A nanobody against a bacterial DUF559 domain-containing protein

The surface that this nanobody covers on the bacterial DUF559 domain-containing protein is made of helical segments and their neighboring loops. It is rich in arginine, with nonpolar side chains lying among the charged ones. All structures and binding outcomes described here come from modeled complexes, and none has been measured.

Target sequence: MSMERFSREEQNRRARELRRNMTPEERLLWSRLRSNQMGVAFRKQQALGFYFADFVCFEKKLVVELDGSQHAGSEYDAVRDAELRARGFTVLRFWNNEVRENLEGVMERIAEALA

Starting nanobody sequence: QVQLQESGGGLVQAGGSLRLSCAASGSIFSKLDMGWYRQAPGKQRELVAVIIGELASYADSVKGRFTISRDNAKNTVYLQMDSLRPEDTAVYYCNAVSFDDPDEDYWGQGTQVTVSS

Predicted structure:
């Protein structure tokens, strides 16, 4: 499945649609990442070439993904992660229940990856 | 457009309490995720408490001492701050994010909370 079939404007419009449909866990994590709270800027649902990422810090080349039913264990995720890593990105994945039940642990792992 | 009006800040002795209020207008309040952030001089702005839908979440530094609540009939979110410490001194900002346009968030002007020893 190709993630990039359209202009950058169309990609941005689709990303805005995904953000409107964010899960409570994604909104909770964003509440901790936004406004440079970790000393770096994050973007939501950001296009990265042919793929979209839940959260991206470009300065540190870090992608943070939340796995729910729609992304868990798919071959697409494995291919995407490998391509992102080939571009120099670190990819962290968290289950939605980790965000709900251990948000401070999630934040610690993100902080370690930003260091 | 959402307008946020904060109140309730001030000077208080350590161990004391304050209640911050943030009234929201200009959008359907029930479609807003509401929160409180704070920033001390020379430090990064940090989350204090947030209500995402019906879920409340708190920074570890304030758990058990602060309580966020919302009153949808009054379009208001509250932060009850108990057992205040000097390290809670900061400008406290109300924040709102709309479900319908999560790329736009709204901030109050901030209210100073000063906790003296």
């Amino acid at each position: 499945m190709s993630m990039e079939r359209f202009s950058r404007e169309e990609q941005n419009r689709r990303a805005r649609e995904l953000r409107r449909n964010m899960t409570p866990e994604e909104r909770l994590l964003w509440s901790r990442l936004r406004s440079n709270q970790m000393g770096v800027a994050f973007r939501k649902q950001q296009a990265l070439g042919f793929y979209f990422a839940d959260f991206v810090c470009f300065e540190k080349k870090l992608v943070v993904e939340l796995d729910g039913s729609q992304h868990a264990g798919s071959e697409y995720d494995a291919v995407r992660d490998a391509e992102l890593r080939a571009r120099g990105f670190t990819v962290l994945r968290f289950w939605n229940n980790e965000v709900r039940e251990n948000l401070e642990g999630v934040m610690e792992r993100i902080a370690e990856a930003l260091a | 457009q959402v307008q946020l009006q904060e109140s309730g800040g001030g000077l208080v002795q350590a161990g004391g309490s304050l209640r911050l209020s943030c009234a929201a207008s200009g959008s359907i309040f029930s479609k807003l995720d509401m929160g409180w952030y704070r920033q001390a001089p020379g430090k990064q702005r940090e989350l204090v408490a947030v209500i995402i839908g019906e879920l409340a979440s708190y920074a570890d530094s304030v758990k058990g001492r602060f309580t966020i609540s919302r009153d949808n009939a009054k379009n208001t979110v509250y932060l009850q701050m108990d057992s205040l410490r000097p390290e809670d001194t900061a400008v406290y900002y109300c924040n709102a994010v709309s479900f319908d346009d999560p790329d736009e968030d709204y901030w109050g002007q901030g209210t100073q909370v000063t906790v003296s020893s």

Residues are numbered sequentially along each chain, with no antibody numbering scheme. Each step makes one or more replacements in the running best, which at first is the starting nanobody.

Step 1. Asp33→Tyr changes a CDR1 residue that lies against the target's Arg27 and forms a salt bridge with it. Benchmarked against the running best, the variant ranks lower for predicted binding. It has no reliable modeled pose, so the tyrosine's contacts are unknown. An aromatic ring can stack on an arginine, but here it probably cannot make up for the lost negative charge, and its bulk may add to the cost. Asp33 stays.

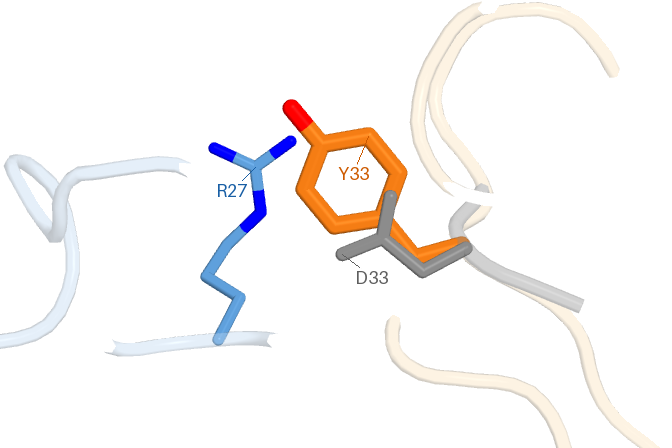
Asp33→Tyr is shown beside the target's Arg27 with the variant laid onto the earlier pose, the old side chain in gray, the new one in orange and target residues in blue. These views use one predicted model apiece and draw its polar contacts as dashes; the text goes by what most predictions agree on, which may be fewer bonds.

Step 2. Ile52→Val in CDR2 comes with Asp100→Gly in CDR3. Ile52 rests on the target's Pro24, Arg27 and Leu28, while Asp100 makes a backbone hydrogen bond to the target's Arg20. With this pair, the binder ends up binding better in the model. Val52 keeps all three partners, and Gly100 makes a backbone hydrogen bond to the target's Lys44. The pose shifts, bringing the binder's Leu55 onto the target's Pro24 and its Phe99 onto Trp30. In exchange, the binder's Tyr37 loses its hydrogen bond to the backbone of the target's Ser31, and its Pro102 gives up contacts with Arg19 and Lys44. A smaller side chain and a more flexible loop may let the nanobody settle differently, though neither replacement can be credited alone. Both are carried forward.

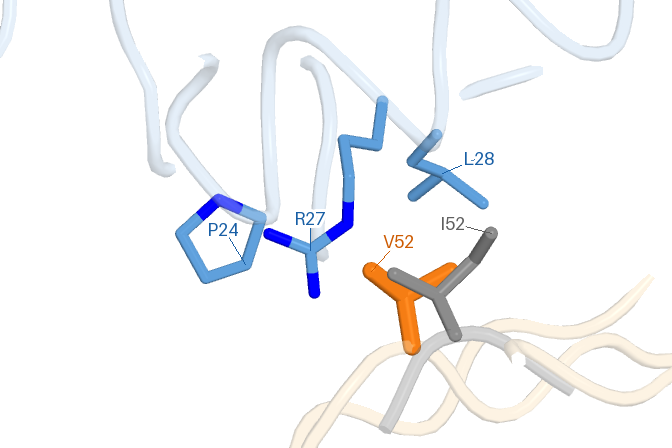
Ile52→Val is shown with the target's Pro24, Arg27 and Leu28.

Step 3. Asp33→Glu and Asp105→Phe alter two salt bridges, from CDR1 to the target's Arg27 and from CDR3 to its Arg34. Together they are expected to lower affinity for the target sharply. No dependable pose emerges. Glutamate keeps the charge but extends it by one carbon, whereas phenylalanine removes the charge altogether. Either could disturb an arginine pairing, so this does not show whether glutamate alone would be tolerated. Both aspartates are retained.

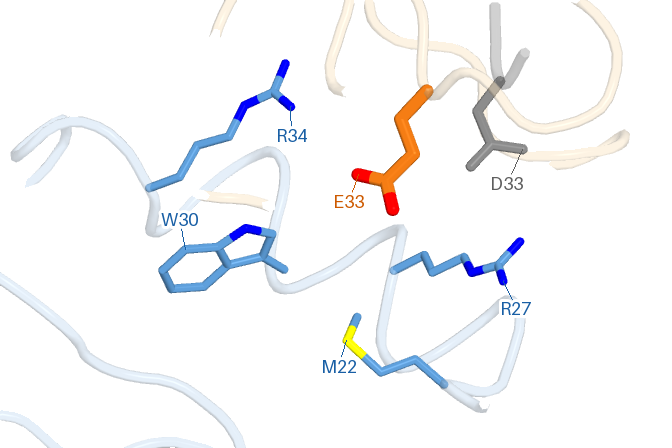
Asp33→Glu is shown with the target's Met22, Arg27, Trp30 and Arg34.

Step 4. Asp33→Thr changes the partner of the target's Arg27, and Ala59→Phe changes a CDR2 residue that has no consistent contact with the target. When these are tried, binding drops steeply, per model. The variant cannot be placed on the target with confidence. Threonine is close to aspartate in size but neutral, so loss of the salt bridge is a plausible cause, although the large new ring at position 59 may contribute. Neither is kept.

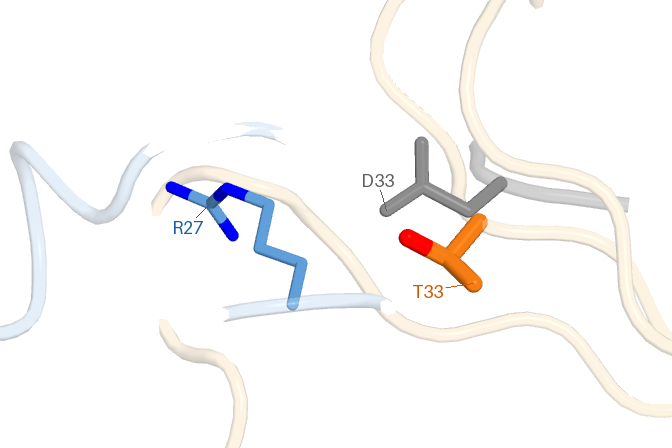
Asp33→Thr is shown next to the target's Arg27.

Step 5. Val52→Pro and Gly53→Leu change adjacent CDR2 residues. Val52 sits on the target's Pro24, Arg27 and Leu28, and Gly53 only grazes Arg27. Set against the running best, this variant ranks lower for predicted binding. Its pose is too uncertain to give contacts. Proline restricts the backbone, and replacing glycine removes further freedom, so the loop may struggle to hold its shape. The running best is unchanged.

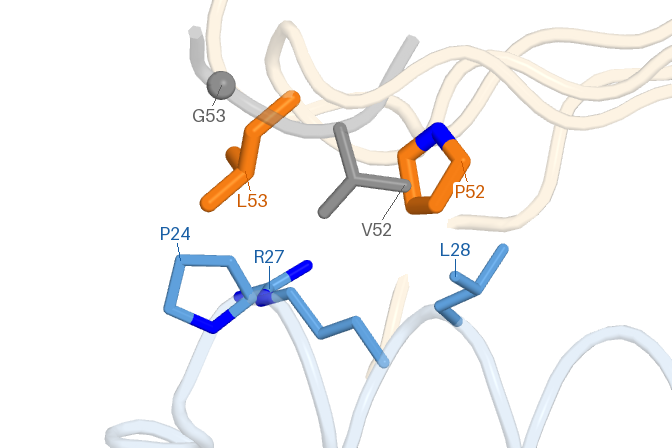
Val52→Pro and Gly53→Leu are shown with the target's Pro24, Arg27 and Leu28.

Step 6. Val52→Pro is now made alone, at the same contact with the target's Pro24, Arg27 and Leu28. The binder ends up with worse modeled binding. Pro52 still lies against Arg27 and Leu28 but no longer packs against Pro24. Because its side chain curls back onto the backbone, proline probably covers this patch less fully than branched valine. It is enough to cause a predicted loss, so the previous step says little about leucine at position 53. Val52 remains.

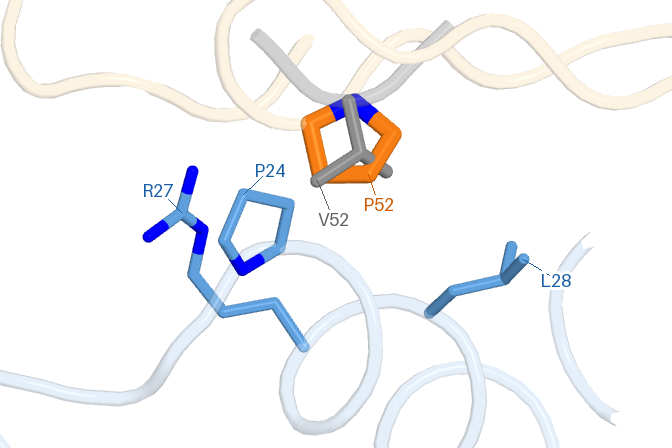
Val52→Pro is shown on its own with the target's Pro24, Arg27 and Leu28.

Step 7. Asp33→Gln replaces the residue paired with the target's Arg27, while Ala59→Lys puts a long, charged side chain where alanine has no lasting contact. These replacements are expected to weaken affinity greatly. The model finds no trustworthy pose. Glutamine can form hydrogen bonds but offers the arginine no opposite charge, and lysine adds positive charge to a binder facing an already basic surface. The two possible costs cannot be separated, and both replacements are set aside.

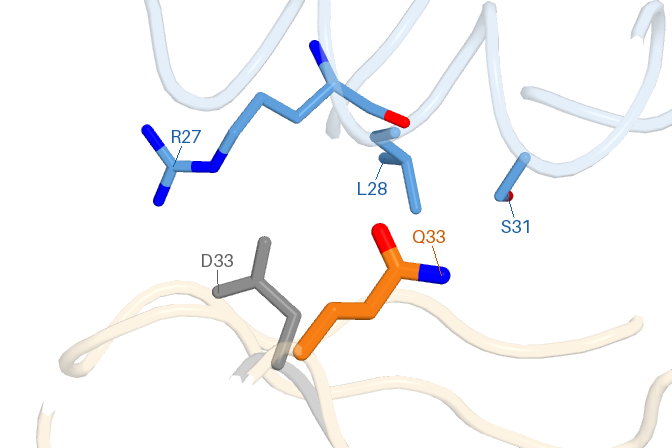
Asp33→Gln is shown with the target's Arg27, Leu28 and Ser31, with the variant laid onto the earlier pose.

Step 8. Ala56→Thr changes a CDR2 residue with no persistent target contact. With threonine there, binding to the target rises, per model. Thr56 just brushes the target's Leu28, which is too little to explain the gain. Its branched side chain might help steady the loop. The variant becomes the running best.

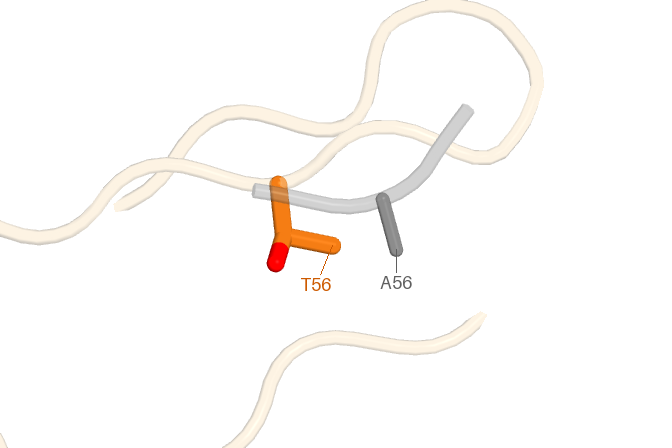
Ala56→Thr is shown with no target residue near enough to be drawn.

Step 9. Asp105→Pro replaces the CDR3 residue that forms a salt bridge with the target's Arg34. Compared with the running best, the variant ranks far lower for predicted binding. No convincing pose is found. Proline removes the negative charge and also constrains the backbone near the end of CDR3, and either effect could account for the loss. Asp105 is kept.

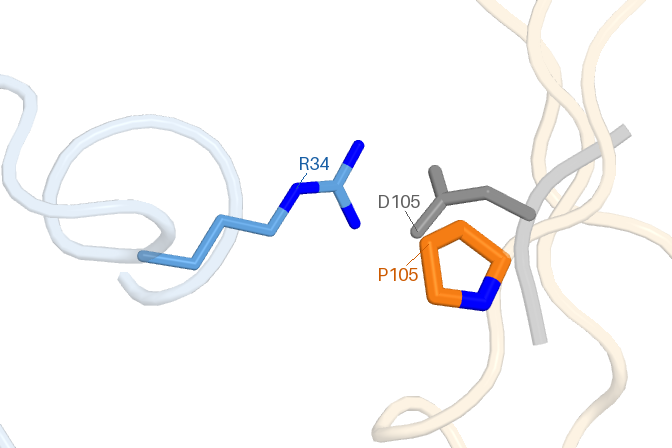
Asp105→Pro is shown beside the target's Arg34.

Step 10. Asp105→Ile puts a branched hydrocarbon in place of the same partner of the target's Arg34. The binder ends up binding much worse in the model. Ile105 makes only a glancing contact with Arg34. Elsewhere, the binder's Ser57 trades its hydrogen bond to the target's Arg32 for packing against Leu28, the binder's Leu55 leaves Leu28, and its Leu47 comes to rest on Arg32. Isoleucine lacks proline's ring constraint, so the missing carboxylate is the simplest explanation common to both variants. The running best stands.

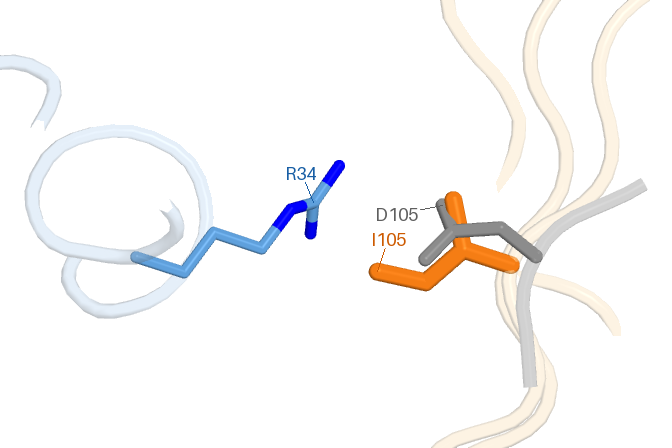
Asp105→Ile is shown beside the target's Arg34.

Step 11. Val52→Pro is combined with Leu55→Gly in CDR2. Val52 covers the target's Pro24, Arg27 and Leu28, and Leu55 spans its Pro24, Glu25, Leu28 and Arg100. The combination is expected to lower affinity by a large margin. It leaves no well-defined pose. Proline alone gave a more moderate predicted loss on an earlier design, which suggests that stripping away the leucine side chain adds to the damage, although glycine is not tested alone. Neither replacement goes forward.

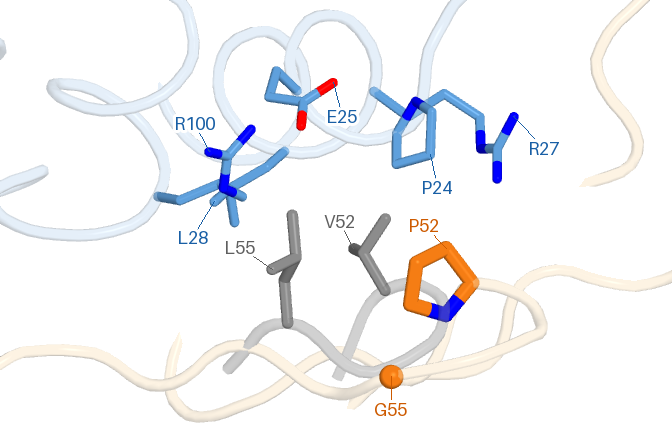
Val52→Pro and Leu55→Gly are shown with the target's Pro24, Glu25, Arg27, Leu28 and Arg100.

Step 12. Gly53→Ser adds a small polar side chain at a CDR2 position that scarcely reaches the target's Arg27. When serine is tried, modeled binding rises. Ser53 forms a hydrogen bond to Arg27. The likely benefit is an extra polar contact, gained with little added bulk, to an arginine that the binder's Asp33 and Val52 already engage. Ser53 joins the running best.

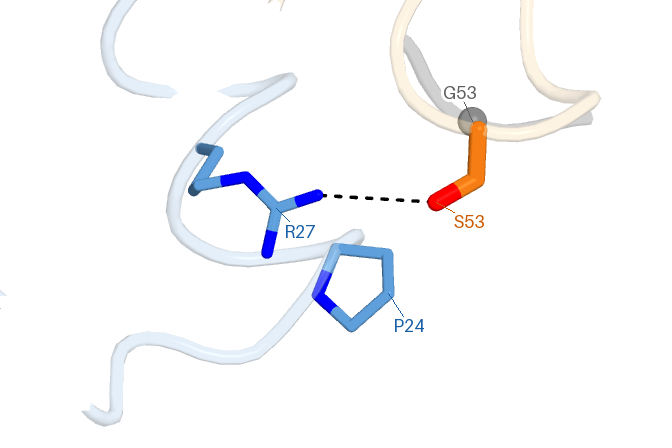
Gly53→Ser is shown with the target's Pro24 and Arg27.

Step 13. Leu55→Tyr enlarges a CDR2 residue that at this point lies on the target's Pro24, Leu28 and Arg100. Benchmarked against the running best, the variant ranks lower for predicted binding. Tyr55 keeps Leu28 and Arg100 but loses Pro24, and the hydrogen bond from the binder's Ser53 to the target's Arg27 disappears. The long, flat ring probably fits this patch less closely than leucine and nudges the neighboring part of the loop. Leu55 stays.

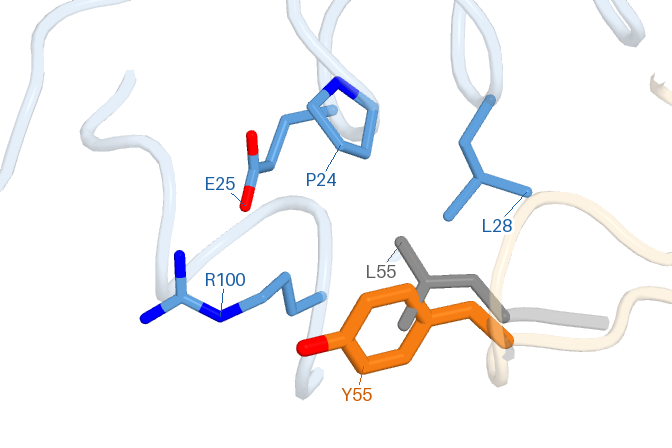
Leu55→Tyr is shown with the target's Pro24, Glu25, Leu28 and Arg100.

Step 14. Gly100→Asp restores the starting residue at a CDR3 position that now only skims the target's Arg20, and Asp105→Glu lengthens the side chain paired with its Arg34. With both in place, the binder ends up with far worse predicted binding. Glu105 still forms the salt bridge, and Asp100 has no steady contact, so the contacts do not explain the size of the drop. The loop may need glycine's flexibility, the longer acid may hold it at an awkward distance, or both. Gly100 and Asp105 are retained.

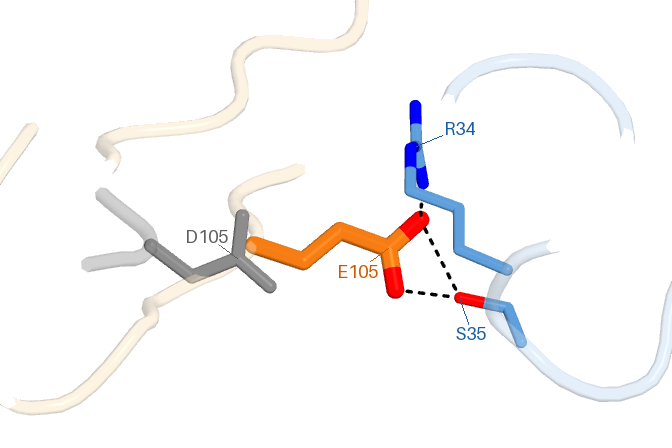
Asp105→Glu is shown with the target's Arg34 and Ser35.

Step 15. Val52→Leu places a larger aliphatic residue at the contact with the target's Pro24, Arg27 and Leu28. This replacement is expected to reduce affinity severely. Leu52 touches all three only lightly, and nearby binder residues let go as well: Val50 of the target's Ser31, Ser53 of Arg27 and Leu55 of Pro24. In the binder's framework, Tyr37 gains contacts with the target's Gln37 and the backbone of Ser31, and Leu47 with Arg32. Leucine seems to prop CDR2 away from the helix. Valine and the original isoleucine both branch next to the backbone and both pack on all three residues, so shape probably matters as much as hydrophobicity. Val52 is kept.

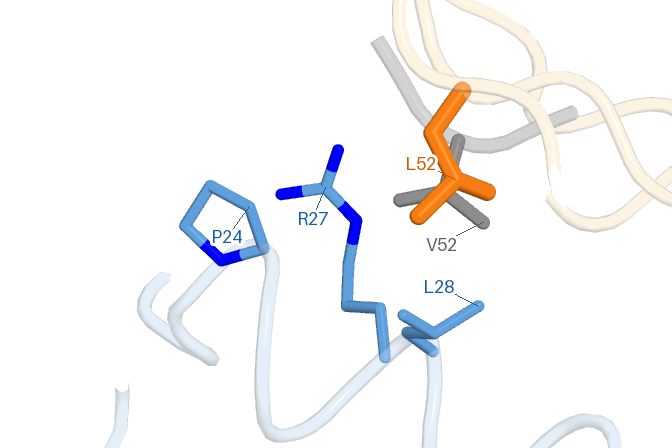
Val52→Leu is shown with the target's Pro24, Arg27 and Leu28.

Step 16. Ser53→Lys in CDR2 comes with Phe99→Tyr in CDR3. Ser53 hydrogen-bonds to the target's Arg27, and Phe99 nestles against its Met22, Arg27, Trp30 and Lys44. With these two tried together, binding rises, per model. Lys53 gives up the hydrogen bond and lies against the target's Pro24, presumably using the hydrocarbon part of its side chain. Tyr99 keeps all four of phenylalanine's partners, and its hydroxyl may suit a partly polar site. Which replacement drives the gain is unresolved, and both are carried forward.

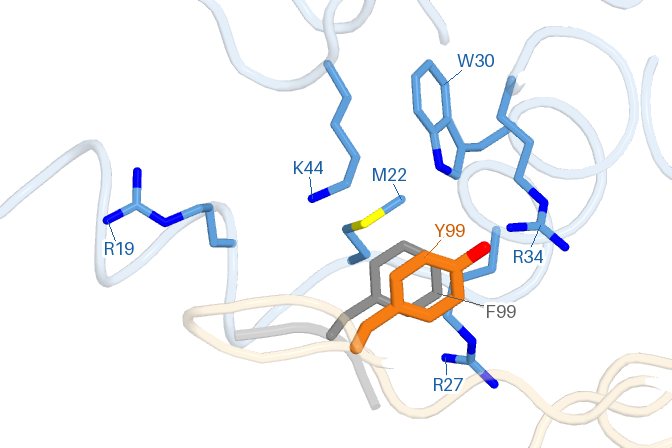
Phe99→Tyr is shown among the target's Arg19, Met22, Arg27, Trp30, Arg34 and Lys44.

Step 17. Asp33→Tyr is paired with Asp101→Phe. Asp33 forms the salt bridge to the target's Arg27, while Asp101 in CDR3 has no stable target contact. Against the running best, the variant ranks far lower for predicted binding. Its placement on the target is unreliable. Tyrosine alone was unfavorable in the starting design and probably contributes here, and removing a second acid may further weaken attraction to the basic surface. Neither replacement is adopted.

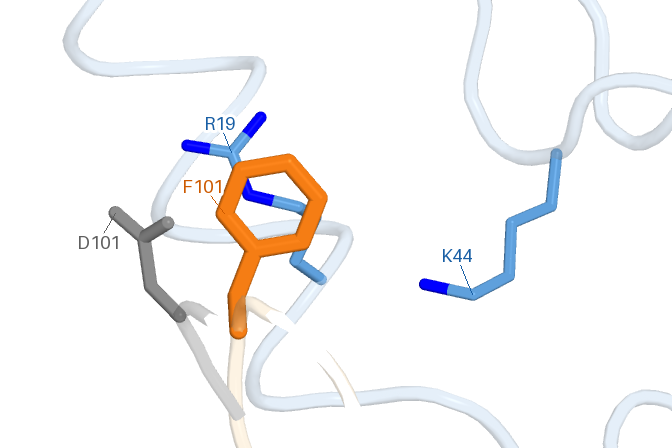
Asp101→Phe is shown with the target's Arg19 and Lys44, with the variant laid onto the earlier pose.

The best design overall is the one from step 16. It differs from the start by Ile52→Val, Gly53→Lys, Ala56→Thr, Phe99→Tyr and Asp100→Gly. Its predicted binding is far better than that of the starting nanobody, and its interface is modeled with confidence.

Final nanobody sequence: QVQLQESGGGLVQAGGSLRLSCAASGSIFSKLDMGWYRQAPGKQRELVAVIVKELTSYADSVKGRFTISRDNAKNTVYLQMDSLRPEDTAVYYCNAVSYGDPDEDYWGQGTQVTVSS

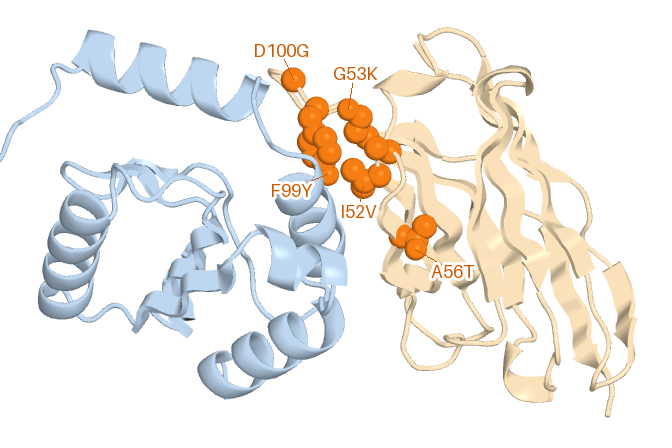
The whole final complex is shown with the target in pale blue, the binder in pale orange and the side chains that differ from the start as orange spheres.

The predictions favor a binder that meets the target's Arg27 and Arg34 with short acidic side chains, Asp33 and Asp105. Every variant that changes either one fares worse in the model, including those with glutamate, though glutamate is never tested alone. Around these pairs, the binder's Tyr37 and Asn95 hydrogen-bond to the target's Arg34, Ser57 hydrogen-bonds to Arg32, Val50 rests on Ser31, and Asp103 and Lys63 form salt bridges with Lys44 and Glu104, respectively. None of these supporting positions is varied, nor is the binder's Asp60, which sits near the like charge of the target's Glu104.

On the target's Pro24 and Leu28 patch, the predictions favor closely fitting aliphatic residues: a compact, branched valine at binder position 52 and leucine at 55. Position 53 accepts serine reaching the target's Arg27 or, alongside Tyr99, lysine lying on Pro24, and threonine is preferred to alanine at 56. In CDR3, the favored design has an aromatic ring at 99 against the target's Met22, Arg27, Trp30 and Lys44, followed by glycine at 100. The predictions argue against proline or leucine at 52, tyrosine at 55, and giving up the negative charge at 33 or 105.